# Designing a minibinder for primosomal replication protein N

The target is primosomal replication protein N from Neisseriaceae.

Target sequence: MINQLTLCAQISQLETLRYTPAGLPVLEMLLKHQSYQAEAGQDRAVSCEVQAKLFGDAAKDWQYAQDSMVSVTGFLTHKSLRNPRLVLHIQTIELHKG

Starting binder: SRENEEIIRRLAPYAVIVAEKKENKAKMLAAVDEMLDLVVEDSGVRERMRRRMHEYVDRSYAEYPDGKDIDSNEVKIGILYIASKVLNQ

Nothing here comes from an assay: the structures and all effects on binding are a model's predictions.

## 1. Glu74 and Tyr81

What happens if we change the binder's glutamate 74 to leucine and tyrosine 81 to proline? The mutant is predicted to bind far worse than the starting design, our current lead.

In the lead, Glu74 on helix 4 forms salt bridges with the target's Arg18 and Lys53, while Tyr81 lies against target Ala22, Gly23 and Leu24. The mutant has no reliable placement, but leucine cannot pair with charges, and proline may distort the helix.

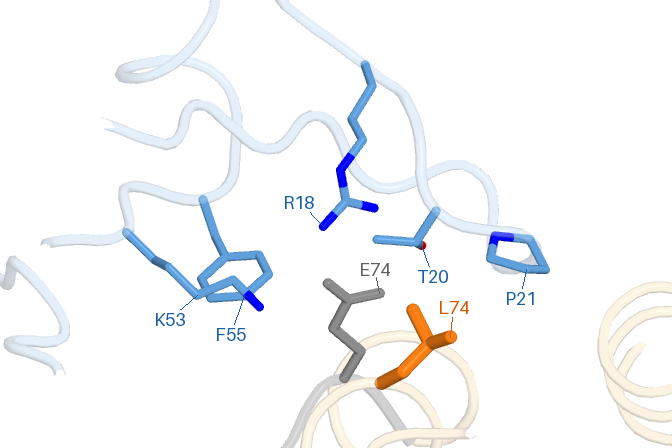
Glutamate 74 to leucine, overlaid on the earlier pose near target Arg18 and Lys53, with the old side chain gray, the new one orange and target residues blue. Each close-up shows one of several predicted models, with close polar atoms joined by dashes; the description keeps to bonds found in a majority of the models.

## 2. Tyr56 and Ile77

How about tyrosine 56 to threonine with isoleucine 77 to phenylalanine? The modelled interface deteriorates.

The lead's Tyr56, on helix 3, rests on target Pro21 and Ala22, and its Ile77, on helix 4, meets target Leu24 and Phe55. Threonine may be too short and phenylalanine too bulky, though the new contacts are uncertain.

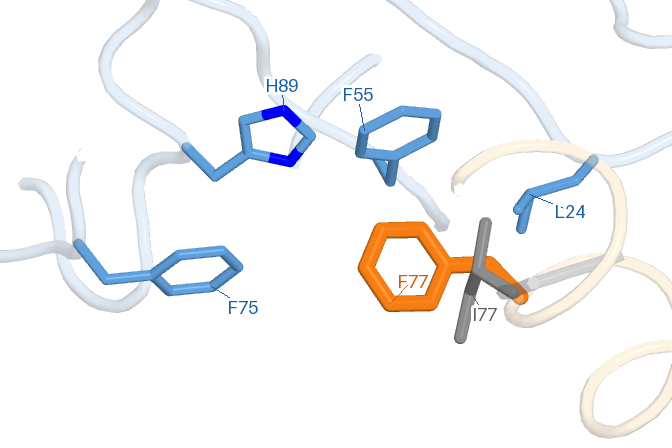
Isoleucine 77 to phenylalanine, beside target Leu24 and Phe55.

## 3. Lys68 and Tyr81

What would you expect from lysine 68 to alanine and tyrosine 81 to leucine? Predicted binding is much worse.

Removing the binder's loop lysine should ease repulsion from target Arg82, so suspicion falls on losing the broad ring at 81. Without a dependable pose, that remains an inference.

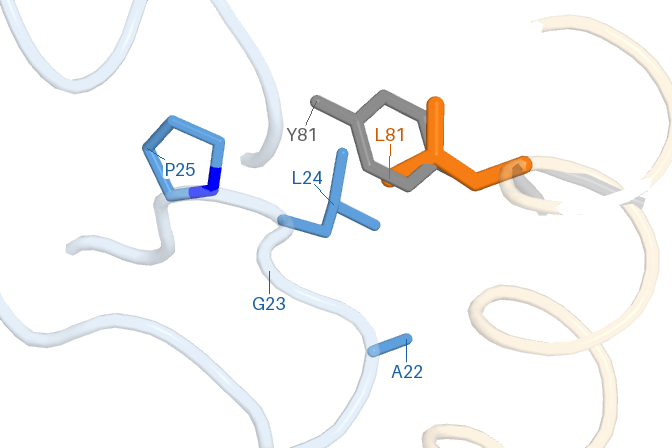
Tyrosine 81 to leucine, overlaid on the earlier pose near target Ala22, Gly23 and Leu24.

## 4. Asp71 and Glu74

Suppose we change aspartate 71 to glutamate and glutamate 74 to alanine? This is expected to be a far weaker binder.

Both original acids pair with target Lys53, Asp71 doing so from a loop. The model cannot settle on a complex, but position 71 keeps its charge, making the lost charge at 74 the likelier cause.

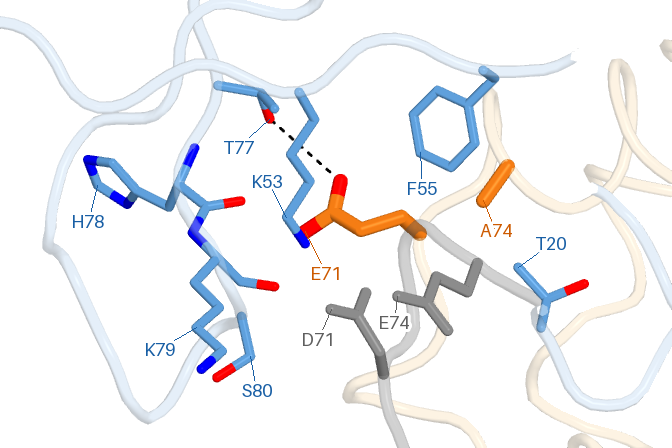
Glutamate 74 to alanine and aspartate 71 to glutamate, near target Thr20, Lys53 and Phe55.

## 5. Glu63 and Glu74

What do glutamate 63 to glutamine and glutamate 74 to aspartate do? They are predicted to impair binding severely.

The lead's Glu63, on helix 3, only grazes target Pro21. Aspartate at 74 stays acidic but is a carbon shorter, so reach toward target Arg18 and Lys53 may matter too. No trustworthy pose is available to check this.

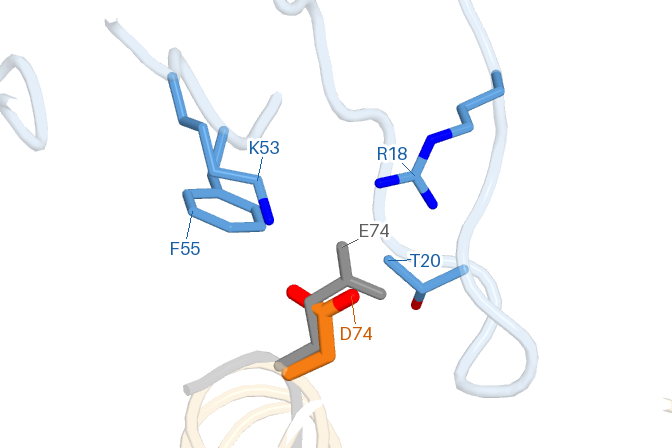
Glutamate 74 to aspartate, overlaid on the earlier pose near target Arg18 and Lys53.

## 6. Ser60 and Gly78

How does the binder take serine 60 to threonine and glycine 78 to asparagine? The mutant is inferior by the score.

These small residues, on helices 3 and 4, brush target Pro21 and Ala22 respectively. Larger ones might crowd that target loop, although the mutant's position is unresolved.

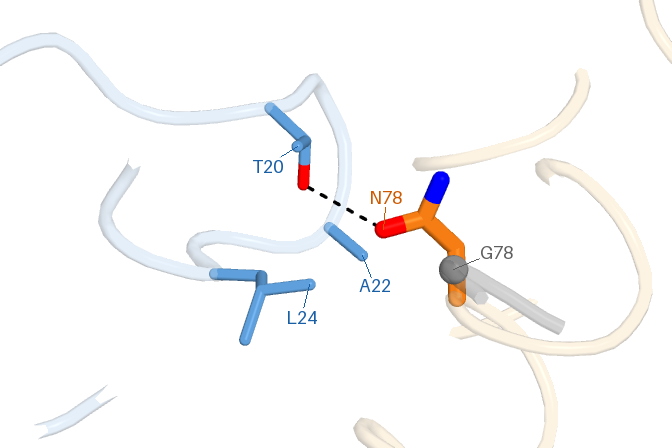
Glycine 78 to asparagine, beside target Thr20, Ala22 and Leu24.

## 7. Ser60 and Lys68

And serine 60 to glutamate with lysine 68 to glutamate? We get a binder that is expected to be weaker.

An acid at 68 could attract target Arg82, but no convincing pose emerges to show it. Perhaps a long, charged side chain at 60 is unwelcome beside the target's nonpolar Pro21.

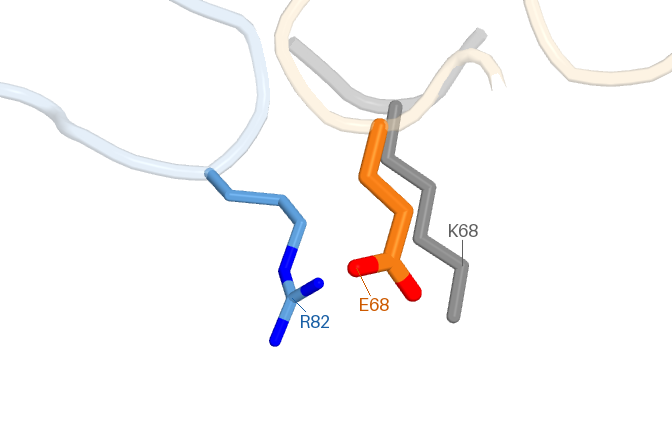
Lysine 68 to glutamate, overlaid on the earlier pose near target Arg82.

## 8. Asn73 and Tyr81

Where do asparagine 73 to leucine and tyrosine 81 to methionine take us? The modelled interface deteriorates sharply.

The lead's Asn73, on helix 4, hydrogen-bonds to the backbone of target His78 and leans on His89. Leucine's side chain cannot make that bond, and methionine lacks tyrosine's flat ring. With the new geometry uncertain, either loss could be responsible.

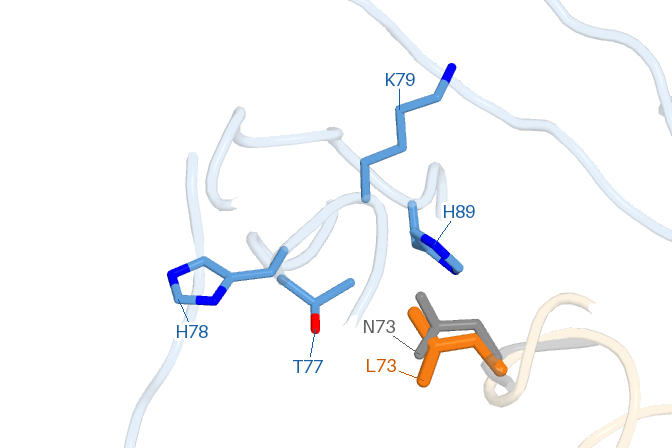
Asparagine 73 to leucine, overlaid on the earlier pose near target His78 and His89.

## 9. Asp71 and Ile82

What about aspartate 71 to tryptophan and isoleucine 82 to phenylalanine? The pair is predicted to impair binding.

Tryptophan cannot keep the salt bridge to target Lys53, and phenylalanine may be too large where Ile82, on helix 4, meets target Ala22. Neither ring can be placed with confidence.

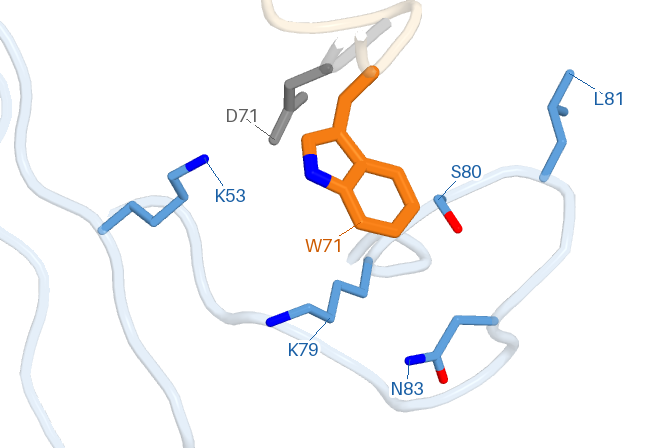
Aspartate 71 to tryptophan, overlaid on the earlier pose near target Lys53, Lys79 and Leu81.

## 10. Ile77 and Tyr81

How do isoleucine 77 to leucine and tyrosine 81 to leucine fare? By the score, this mutant is far inferior.

Both original residues touch target Leu24, and the new arrangement is unclear. Every mutant lacking Tyr81 has fared badly, which suggests its ring matters, though each carries a second replacement.

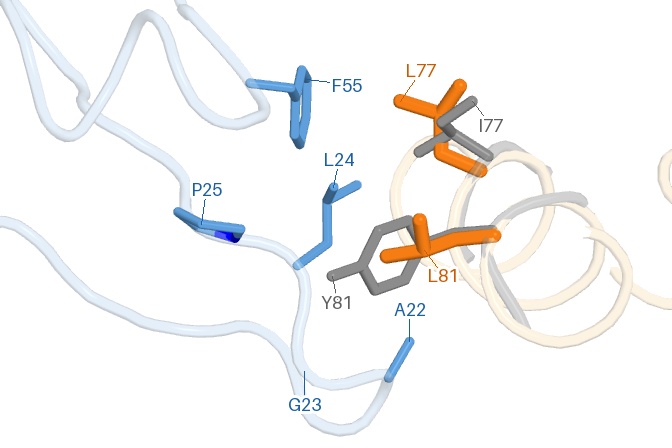
Isoleucine 77 and tyrosine 81 to leucine, overlaid on the earlier pose near target Ala22, Leu24 and Phe55.

## 11. Arg59 and Glu63

What follows from arginine 59 to histidine and glutamate 63 to tyrosine, both on helix 3? Binding is predicted to be far worse.

The lead's Arg59 hydrogen-bonds to the backbone of target Pro21. Histidine may not reach, or tyrosine may crowd the same proline; the modelled complex is too uncertain to decide.

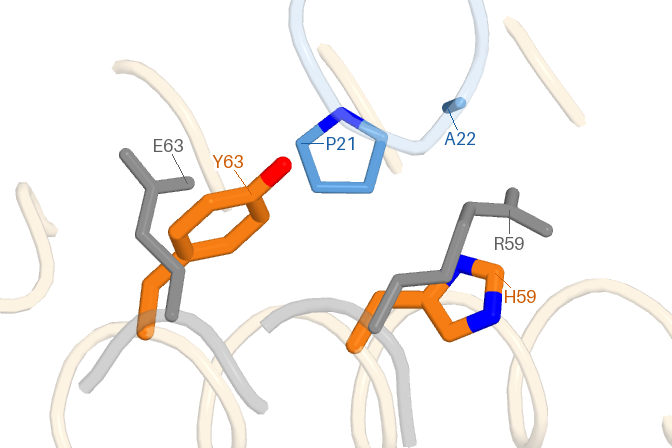
Arginine 59 to histidine and glutamate 63 to tyrosine, beside target Pro21 and Ala22.

## 12. Asp71 and Glu74

What if we combine aspartate 71 to phenylalanine with glutamate 74 to aspartate? A much weaker binder is expected.

Of the two acids pairing with target Lys53, one disappears and the other shortens. That plausibly disrupts the salt bridges, although no reliable structure shows it.

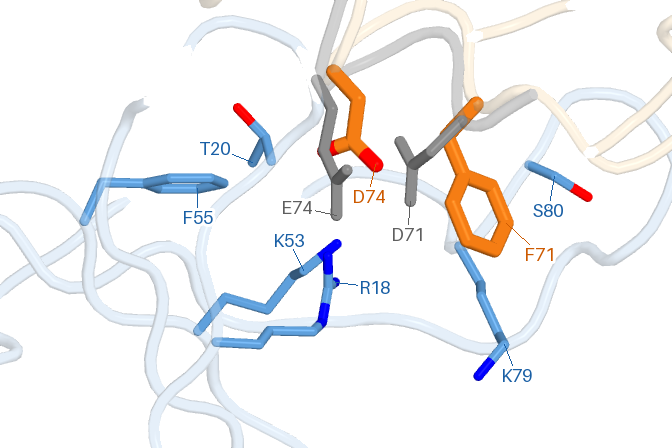
Glutamate 74 to aspartate and aspartate 71 to phenylalanine, overlaid on the earlier pose near target Arg18 and Lys53.

## 13. Tyr56 and Ile77

What would you expect from tyrosine 56 to methionine and isoleucine 77 to leucine? The mutant is predicted to bind far better and becomes the current lead.

The partners are unchanged: Met56 lies on target Pro21 and Ala22, and Leu77 on target Leu24 and Phe55. Flexible methionine or differently branched leucine may fit these nonpolar surfaces more comfortably, but we cannot divide the credit.

Elsewhere, binder Asp69 gains a salt bridge to target Arg82, and Tyr81 reaches target Pro25 and hydrogen-bonds to target Asp57. The binder loses Lys68's close approach to target Arg82, along with its Asp71 salt bridge and Asn73 hydrogen bond.

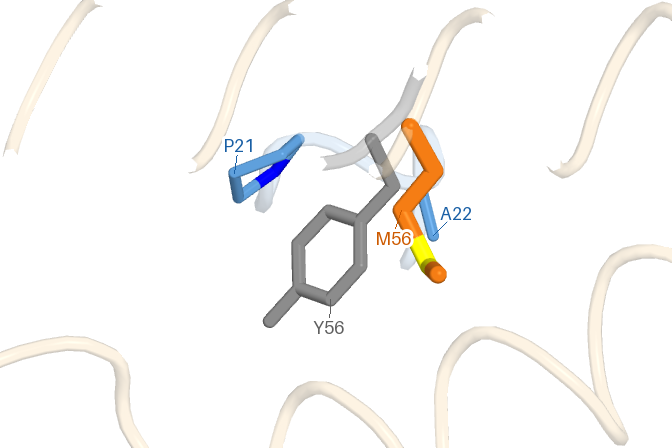
Tyrosine 56 to methionine, beside target Pro21 and Ala22.

## 14. Asn24 and Lys76

How about asparagine 24 to aspartate, in a loop, with lysine 76 to methionine, on helix 4? The modelled interface improves, and both replacements are kept.

Neither position steadily touches the target before or after, so direct contacts do not explain the gain. Binder Asp71 regains target Lys53, and binder Ser72 now nestles against target Leu81 and hydrogen-bonds to its backbone. Tyr81 lets go of target Gly23, Pro25 and Asp57. The binder may simply sit a little differently.

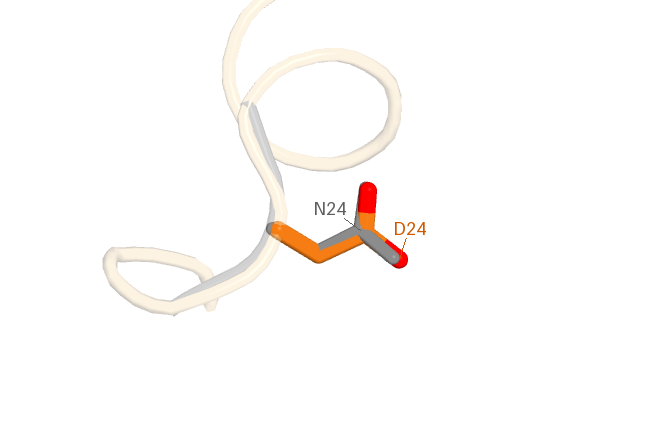
Asparagine 24 to aspartate, with the old binder overlaid on the new pose and no target residue near enough to draw.

## 15. Asn73 and Ile82

Suppose we change asparagine 73 to tyrosine and isoleucine 82 to glycine? The result is far inferior by the score, so the current lead stands.

In that lead, Asn73 hydrogen-bonds to the backbone of target His78 and Lys79. Tyrosine touches target Phe55 and His89 but makes neither bond. Glycine gives up target Ala22 and may loosen the helix, while Ser72 loses its hold on target Leu81.

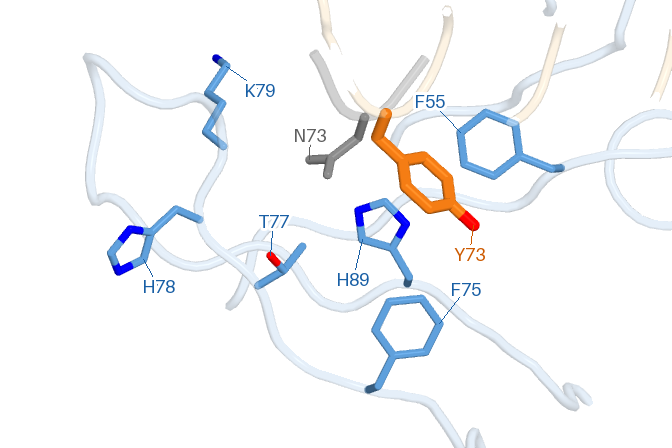
Asparagine 73 to tyrosine, among target Phe55, His78, Lys79 and His89.

## 16. Tyr61 and Ile82

What comes of tyrosine 61 to phenylalanine and isoleucine 82 to leucine? Together they are predicted to improve binding, and this mutant becomes the current lead.

Position 61, on helix 3, has no steady target contact with either ring, and Leu82 meets target Ala22 as isoleucine did. The contacts leave the gain unexplained, though leucine's greater preference for helices might contribute.

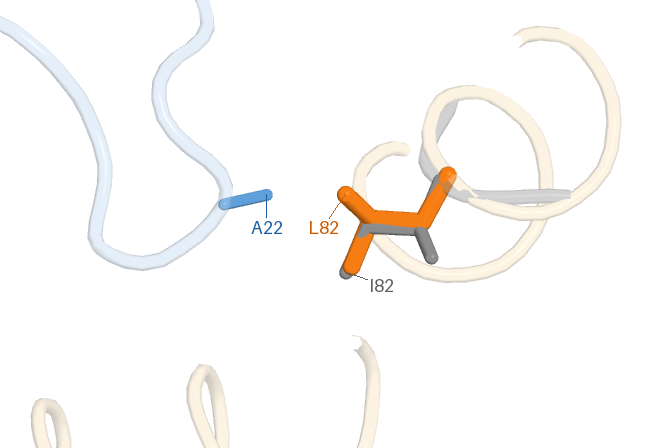
Isoleucine 82 to leucine, beside target Ala22.

## 17. Lys68 and Asn73

And lysine 68 to glutamate with asparagine 73 to threonine? Predicted binding is worse, and neither replacement is kept.

Glu68 forms a salt bridge with target Arg82, which lysine only skimmed. Thr73, however, hardly reaches target His89 and loses the backbone bonds to His78 and Lys79. Ser72 also leaves target Leu81. These losses seem to outweigh the new bridge, even with Tyr81 regaining target Gly23 and Glu74 no longer close to the like charge of target Glu28.

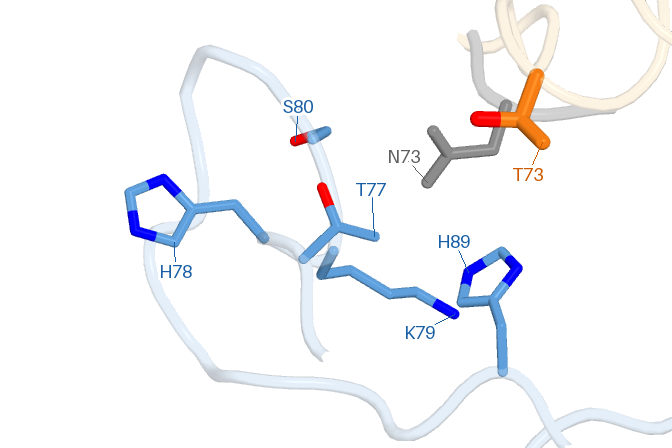
Asparagine 73 to threonine, near target His78, Lys79 and His89.

## What the target wants

The best design is mutant 16, predicted to bind far better than the start. It carries Asp24, Met56, Phe61, Met76, Leu77 and Leu82.

Final binder: SRENEEIIRRLAPYAVIVAEKKEDKAKMLAAVDEMLDLVVEDSGVRERMRRRMHEMVDRSFAEYPDGKDIDSNEVMLGILYLASKVLNQ

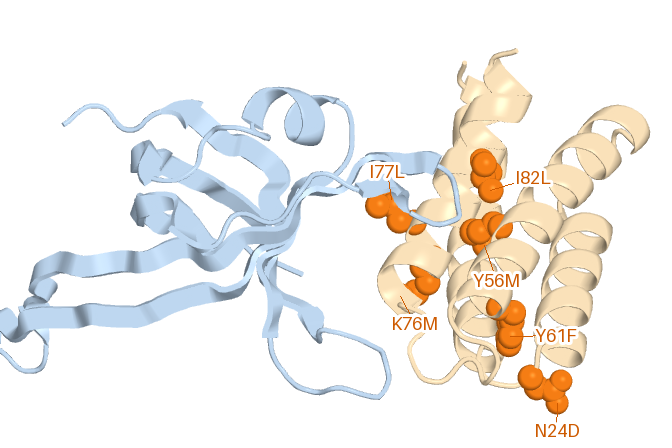
The final complex, with the target pale blue, the binder pale orange and side chains that differ from the start as orange spheres.

The predictions favor nonpolar side chains of moderate size around the target's Pro21, Ala22, Leu24 and Phe55: methionine at binder position 56 and leucine at 77 and 82, alongside the ring of Tyr81. They also favor binder Glu74 pairing with target Arg18 and Lys53, supported by the binder's Asp71. Binder Arg59, Ser72 and Asn73 supply hydrogen bonds to the target's backbone, and in the final model binder Glu23 pairs with target Arg82.

The predictions disfavor shortening or neutralizing the binder's Glu74, replacing its Arg59, Asn73 or Tyr81, enlarging positions 60 and 78, putting aromatic rings at 71, 77 or 82, and stripping 82 down to glycine. Because every mutant carries two replacements, each of these preferences is an inference from pairs.